Side-chain replacements in a minibinder against an ArsR-type helix-turn-helix protein

The target is an ArsR-type helix-turn-helix domain-containing protein from the Parcubacteria group; the sequence used may represent one domain of it.

Target sequence: MSELCKQMAKMGKGLGNENRFTILQVLMKKPSTVGEISKKVELPQPSVSQHLKVLKEANLVENTRKGQEVLYKVNVSFMASLLKTLTTNLSNKNY

Starting binder, 82 residues: SEEKEMLKIALQQAYLFILKKEDEPSEKFRKNEKKFFKARKEGDPKEAVKALIEMVKDQENGGSEEREEILELLEKLLKVLQ

Folding the sequences together gives this model.
């Protein structure tokens, strides 16, 4: 399986859920803790933590420990490279 | 299909980058944002791309290299969809 195929599978799993898409919207604006995300998306913290685990496995988010806090942020460079790859592949199709 | 799923992902990613650059959304930006989500729900990718293009154009103060790259990508997608 090509690396692109693996990335597409992970991306689809990460973005296929509406709650995870909403969480990414929050994180695109500002790196945030689970508690901050939970308040903004109105989901329980355990649910947010589970979504963040899936997003992290898909390489869509990263975390950084800062003292007692864990901040999550979007992996912007990864998403940018995939957007360019997706657009190139779609442009090569006769849609 | 694979192409339909790839397109859905591309549009989601484009929206996220546009959102990242928006500090104070205008009413016009919000109107096109609603159009994007409506088109997405209705499975109308041509209208979704048009809405995204209008959102990027509304961000005229963001004449960054990133903005121009996103606009170029969206114009390519619109061309593929007609």
């Amino acid at each position: 399986m090509s690396e692109l195929c693996k990335q597409m599978a992970k991306m689809g799993k990460g973005l296929g859920n509406e709650n995870r898409f909403t969480i990414l919207q929050v994180l695109m604006k500002k790196p945030s803790t689970v508690g901050e995300i939970s308040k903004k998306v109105e989901l329980p913290q355990p649910s947010v933590s589970q979504h963040l685990k899936v997003l992290k496995e898909a390489n869509l988010v990263e975390n950084t420990r800062k003292g007692q806090e864990v901040l999550y942020k979007v992996n912007v460079s990864f998403m940018a490279s995939l957007l360019k790859t997706l657009t190139t592949n779609l442009s090569n199709k006769n849609y | 299909s694979e192409e339909k799923e790839m397109l859905k992902i591309a549009l989601q990613q484009a929206y996220l980058f546009i959102l990242k650059k928006e500090d104070e959304p205008s009413e016009k930006f919000r109107k096109n944002e609603k159009k994007f989500f409506k088109a997405r729900k209705e499975g109308d990718p041509k209208e979704a791309v048009k809405a995204l293009i209008e959102m990027v154009k509304d961000q005229e103060n963001g004449g960054s290299e990133e903005r121009e790259e996103i606009l170029e990508l969206l114009e390519k997608l619109l061309k593929v969809l007609q």

The site is largely helical and includes target M8, M11, F21, Q25, M28, K29 and much of the stretch from V76 to S91. The binder meets it mainly with helices 1 and 4. Each trial is compared with the best design so far, called the template. All structures, and all gains, losses and ties, are estimated by computation rather than measured.

1. The first replacement is I9->V, at a helix 1 position that rests against target M11 and L86. Predicted binding is essentially unchanged, and the template stays. Valine reaches both residues, so the extra carbon of isoleucine appears dispensable.

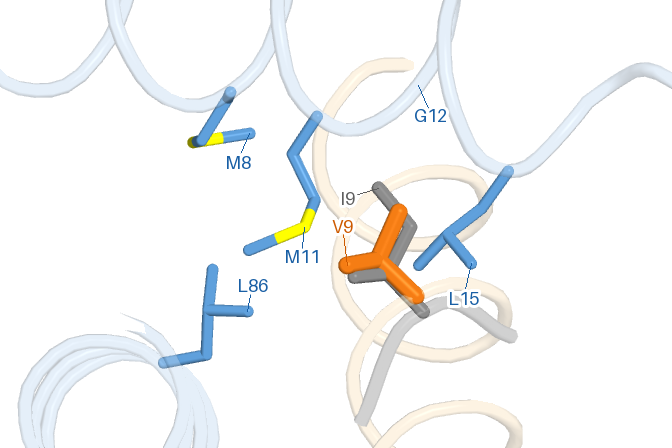
I9->V beside target M8, M11 and L86, with the old side chain gray, the new one orange and target residues blue. These views use one predicted model apiece and draw its polar contacts as dashes; some don't hold up in repeat predictions, and the text doesn't count them.

2. E3->H + F17->R + L19->D alters three helix 1 residues. E3 forms a salt bridge with target K93, F17 lies against target M28, V76, M79, A80 and L83, and L19 meets target Q25 and K29. The variant comes out far behind in the prediction and cannot be placed reliably on the target. Putting arginine into a nonpolar patch is a plausible cause, though the three effects cannot be separated.

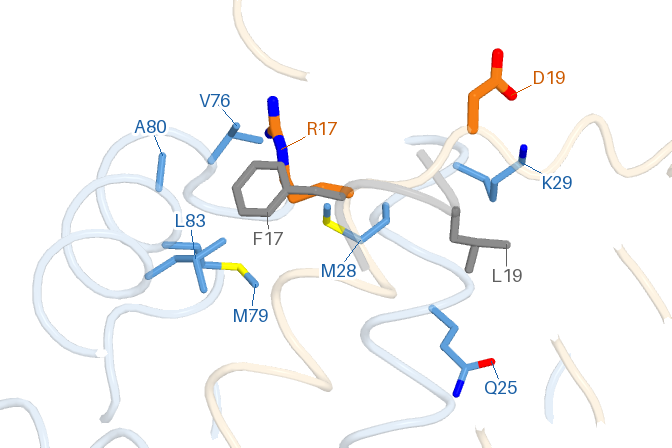
F17->R + L19->D, laid onto the earlier design's pose, with target Q25, M28, K29, M79 and L83.

3. In F17->L + K20->Y, F17 starts with that same broad patch and K20 with target M28 alone. The pair is predicted to be helpful and becomes the template. L17 keeps target M79, A80 and L83, while Y20 covers M28 and V76; two backbone hydrogen bonds to target K29 disappear. The patch may be better covered by two side chains sharing it, but neither replacement can be credited alone.

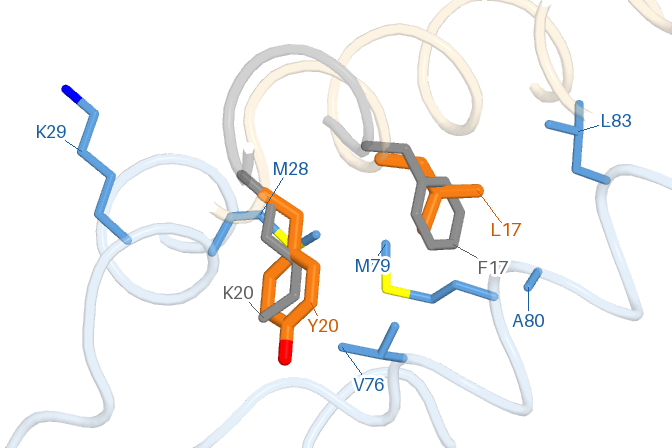
F17->L + K20->Y with target M28, V76, M79, A80 and L83.

4. Y20->F + K76->Y changes the ring lying on target M28 and V76, and a helix 4 lysine that grazes target T87 and S91. Predicted binding is much weaker. F20 keeps both contacts and Y76 reaches target S91, but binder L73, L77 and V80 each lose a partner. The new ring may displace helix 4, although the missing hydroxyl at position 20 could also matter.

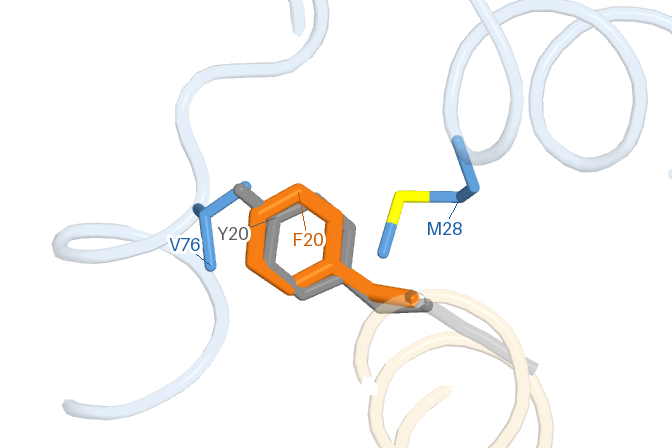
Y20->F with target M28 and V76.

5. Q13->L replaces a polar helix 1 residue that sits against target L83. This variant comes out far ahead in the prediction and is the new template. L13 contacts target M79, L82 and L83, and binder Y15 gains a hydrogen bond to target Q25. Leucine probably suits this hydrophobic surface because it covers it without burying a polar amide.

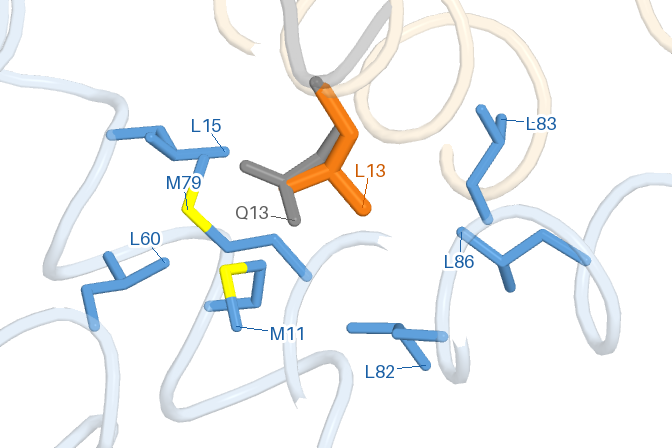
Q13->L among target M11, M79, L82, L83 and L86.

6. L17->R + Y20->F + L77->Y involves three packing residues: L17 on target M79, A80 and L83, Y20 on target M28, V74 and V76, and L77 on target T87 and L90. The combination is predicted to be very harmful. R17 only skims target L83, whereas F20 retains M28 and V76 and Y77 adds a hydrogen bond to T87. As in trial 2, a charge at position 17 is suspect, but Y20->F also recurs from an unfavorable trial.

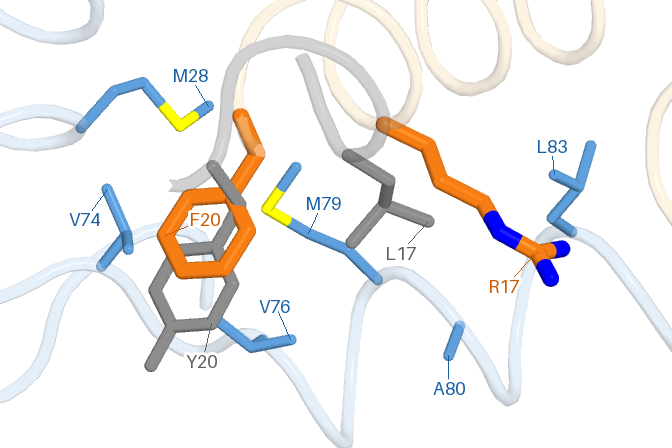
L17->R + Y20->F with target M28, V76, M79, A80 and L83.

7. L19->Q changes a leucine that leans on target Q25. Predicted binding is weaker. Binder Q19 and E22 make backbone hydrogen bonds to target K29, but the Q25 contact goes, as does that of binder L17 with target L83. Nonpolar packing here seems worth more than the added bonds.

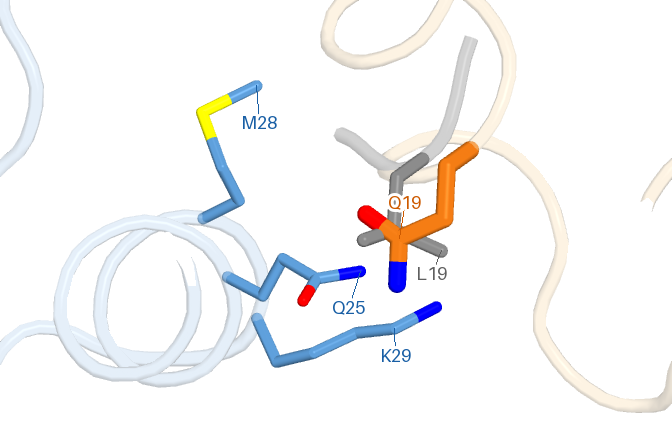
L19->Q with target Q25, M28 and K29.

8. In E2->M + K21->I + R40->M, E2 is marginally in contact with target C5 and M8, K21 shares a backbone hydrogen bond with target M28, and R40 brushes target F21. Predicted binding is stronger, and all three are carried forward. M2 settles against target C5 and M8, while I21 and M40 make no lasting target contact. Binder L19 and E22 form backbone hydrogen bonds to target K29. The added hydrophobic cover from M2 is the most direct explanation, but is not tested alone.

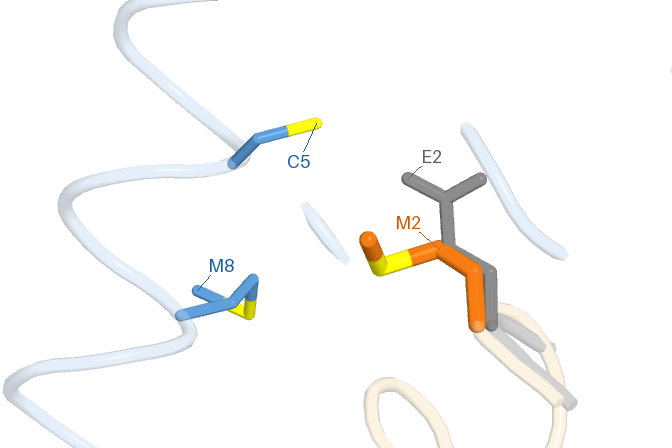
E2->M with target C5 and M8.

9. Y15->M replaces a tyrosine that lies on target F21 and Q25 and hydrogen-bonds to the latter. The variant falls behind in the prediction. M15 hardly reaches target F21 and loses Q25. Tyrosine probably fits because it offers both a ring for the aromatic neighbor and a hydroxyl for the amide.

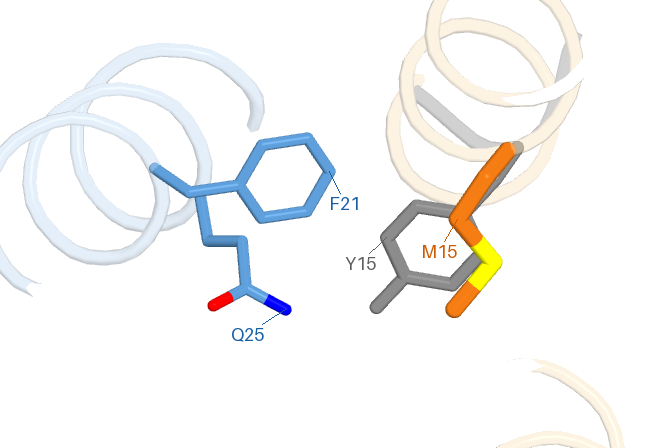
Y15->M with target F21 and Q25.

10. E3->K + I9->V + L11->A combines three helix 1 replacements. E3 now only grazes target L90, I9 contacts target M8, M11 and L86, and L11 has no stable target partner. The set is predicted to be harmless, without improving on the template. V9 keeps all three contacts, echoing trial 1, and K3 and A11 remain peripheral.

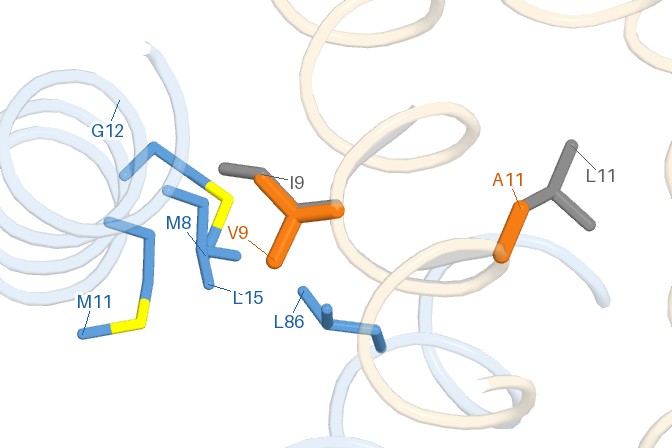
I9->V + L11->A with target M8, M11, L15 and L86.

11. E3->K alone reverses the charge of the residue skimming target L90. The prediction is about level, so E3 stays. Lysine makes the same faint contact, suggesting that charge here matters little in this template, despite the starting design's salt bridge.

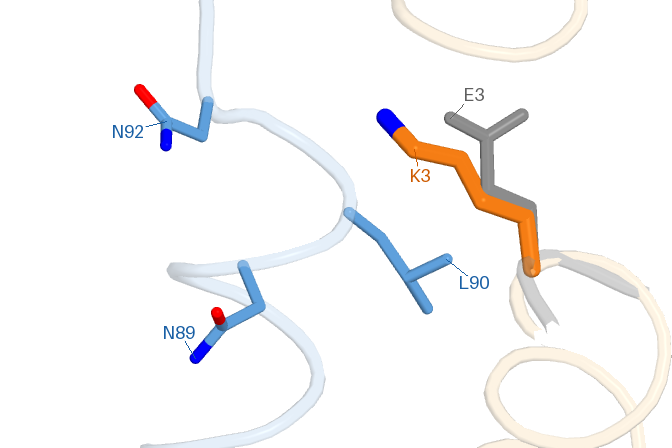
E3->K with target N89, L90 and N92.

12. In Q12->N + L19->V + L73->M, Q12 touches target L15 and F21, L19 target Q25 and K29, and L73 target L83, K84 and T87. The trio is predicted to be harmful. M73 preserves its contacts, but N12 loses target L15 and V19 retains only glancing contact with target M28 and K29. The two shorter side chains may simply lack the reach.

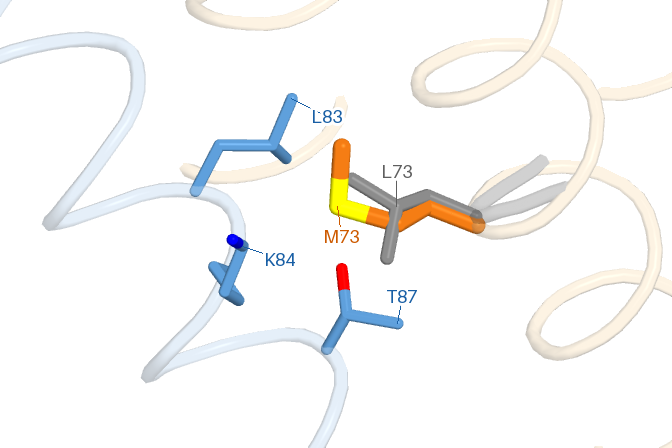
L73->M with target L83, K84 and T87.

13. Y15->L + Y20->W + F37->H exchanges three aromatic residues: Y15 on target F21 and Q25, Y20 on target M28 and V76, and F37, from helix 2, on target F21. The variant finishes far behind in the prediction. W20 keeps both partners, but L15 of the binder loses target Q25 and H37 scarcely meets F21. Poorer cover around target F21 and Q25 would agree with trial 9, though tryptophan may contribute.

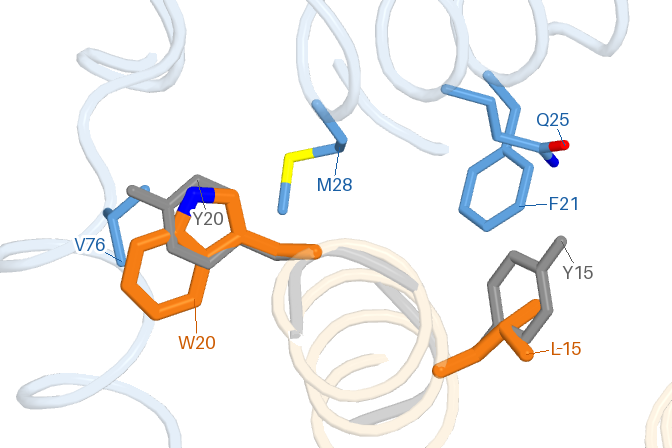
Y15->L + Y20->W with target F21, Q25, M28 and V76.

14. L17->V + L73->F + K76->P acts on L17, over target M79, A80 and L83; L73, over target L83, K84 and T87; and K76, against target T87. Predicted binding is far weaker. V17 makes only faint contacts, F73 loses target K84, and P76 loses T87. Valine may be too short, and proline, which lacks a backbone amide hydrogen, may distort helix 4.

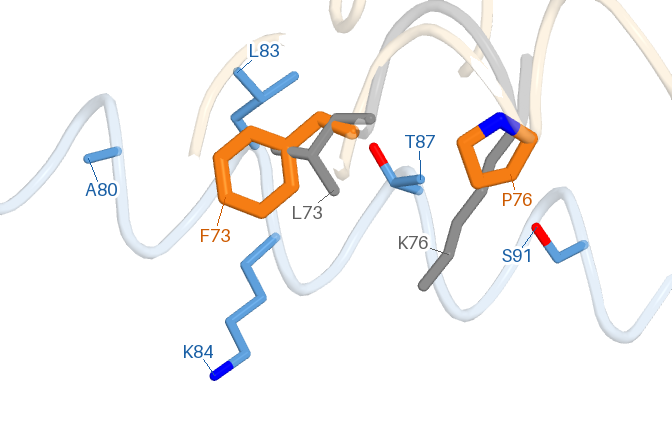
L73->F + K76->P with target L83, K84, T87 and S91.

15. L77->I moves the branch point of a side chain resting on target T87 and L90. The replacement is predicted to be neutral and is not kept. I77 merely brushes target T87, so close packing at this position appears to add little.

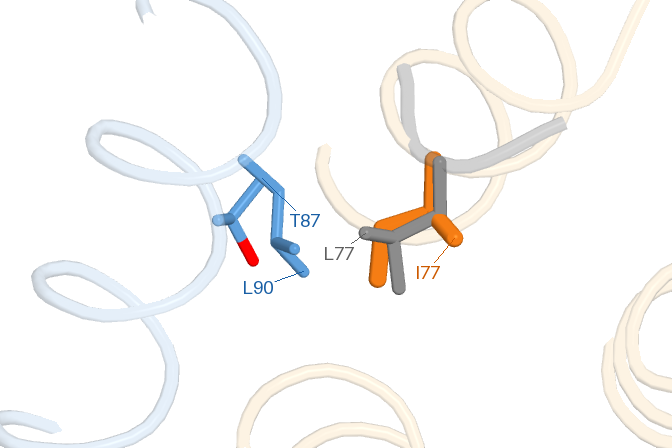
L77->I with target T87 and L90.

16. Q59->S shortens a loop residue with no persistent target contact. The prediction hardly moves, and the template stands. Serine is likewise clear of the target, which probably explains the indifference.

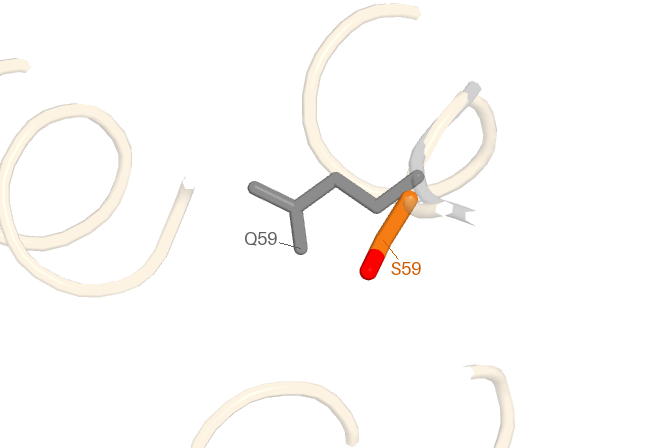
Q59->S, with no target residue close enough to be drawn.

17. In M2->F + K8->R + L77->I, M2 covers target C5 and M8, binder K8 has no steady partner, and L77 meets target T87 and L90. The variant ties with the template in the prediction and is not adopted. F2 additionally reaches target L4, R8 stays unengaged, and I77 loosens as before. Position 2 seems to accommodate either large nonpolar side chain.

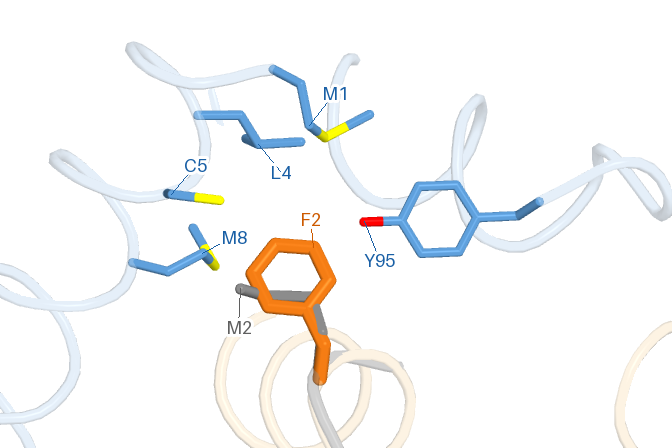
M2->F with target L4, C5 and M8.

18. E5->K + A14->E changes a glutamate grazing target G12 and an alanine set against target L83. The pair comes out behind in the prediction. K5 has no lasting target contact; E14 still meets target L83, but binder L17 no longer does. A larger, charged residue beside that leucine is the likelier cause, although it is not isolated.

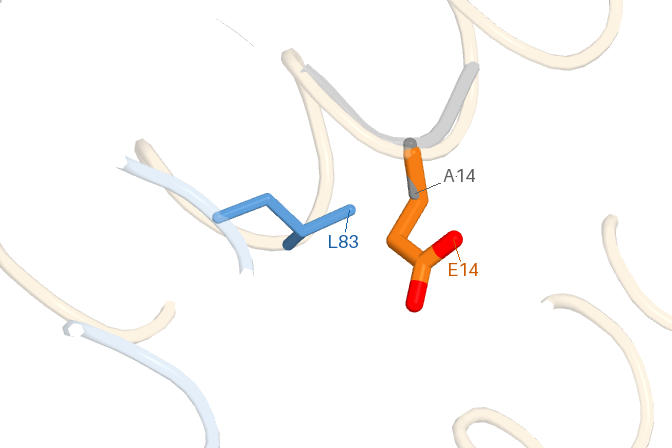
A14->E with target L83.

The best design overall is the template from trial 8, carrying E2->M + Q13->L + F17->L + K20->Y + K21->I + R40->M. It comes out far ahead of the start in the prediction, with a confidently modelled interface.

Final binder: SMEKEMLKIALQLAYLLILYIEDEPSEKFRKNEKKFFKAMKEGDPKEAVKALIEMVKDQENGGSEEREEILELLEKLLKVLQ

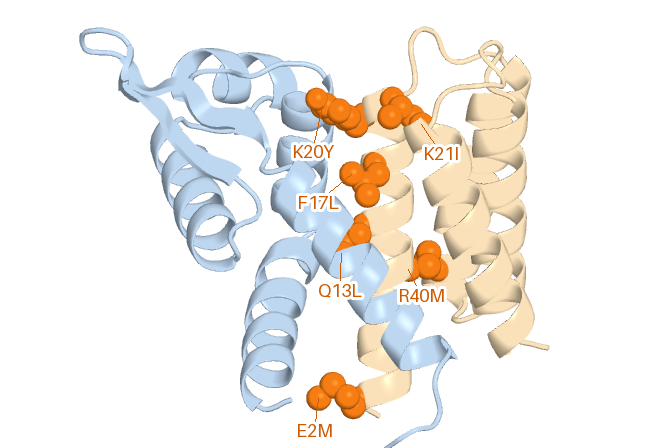
The final complex, with the target pale blue, the binder pale orange and side chains that differ from the start as orange spheres.

The predictions favor a binder whose first helix lays nonpolar side chains along the target's hydrophobic surface. The clearest preference is leucine at binder position 13, against target M79, L82 and L83. Around it, the favored design has alanine at 14, leucine at 17 and tyrosine at 20, which extends the cover to target M28 and V76; these three are tested only in combinations. Tyrosine at binder position 15 serves target F21 and Q25, and leucine at 19 serves target Q25 and K29. Methionine or phenylalanine at position 2 covers target C5 and M8. Binder M6, A10 and L16 also line the interface but are never varied, and helix 4 supports it along target L83 to S91.

Binder positions 3, 9, 59 and 77 tolerate the single replacements tried. The predictions argue against giving up the tyrosine at 15 or putting glutamine at 19. Less certainly, because the evidence comes from combined replacements, they discourage charge at 14 or 17, shorter side chains at 12, 17 or 19, other aromatic rings at 20, and tyrosine or proline at 76.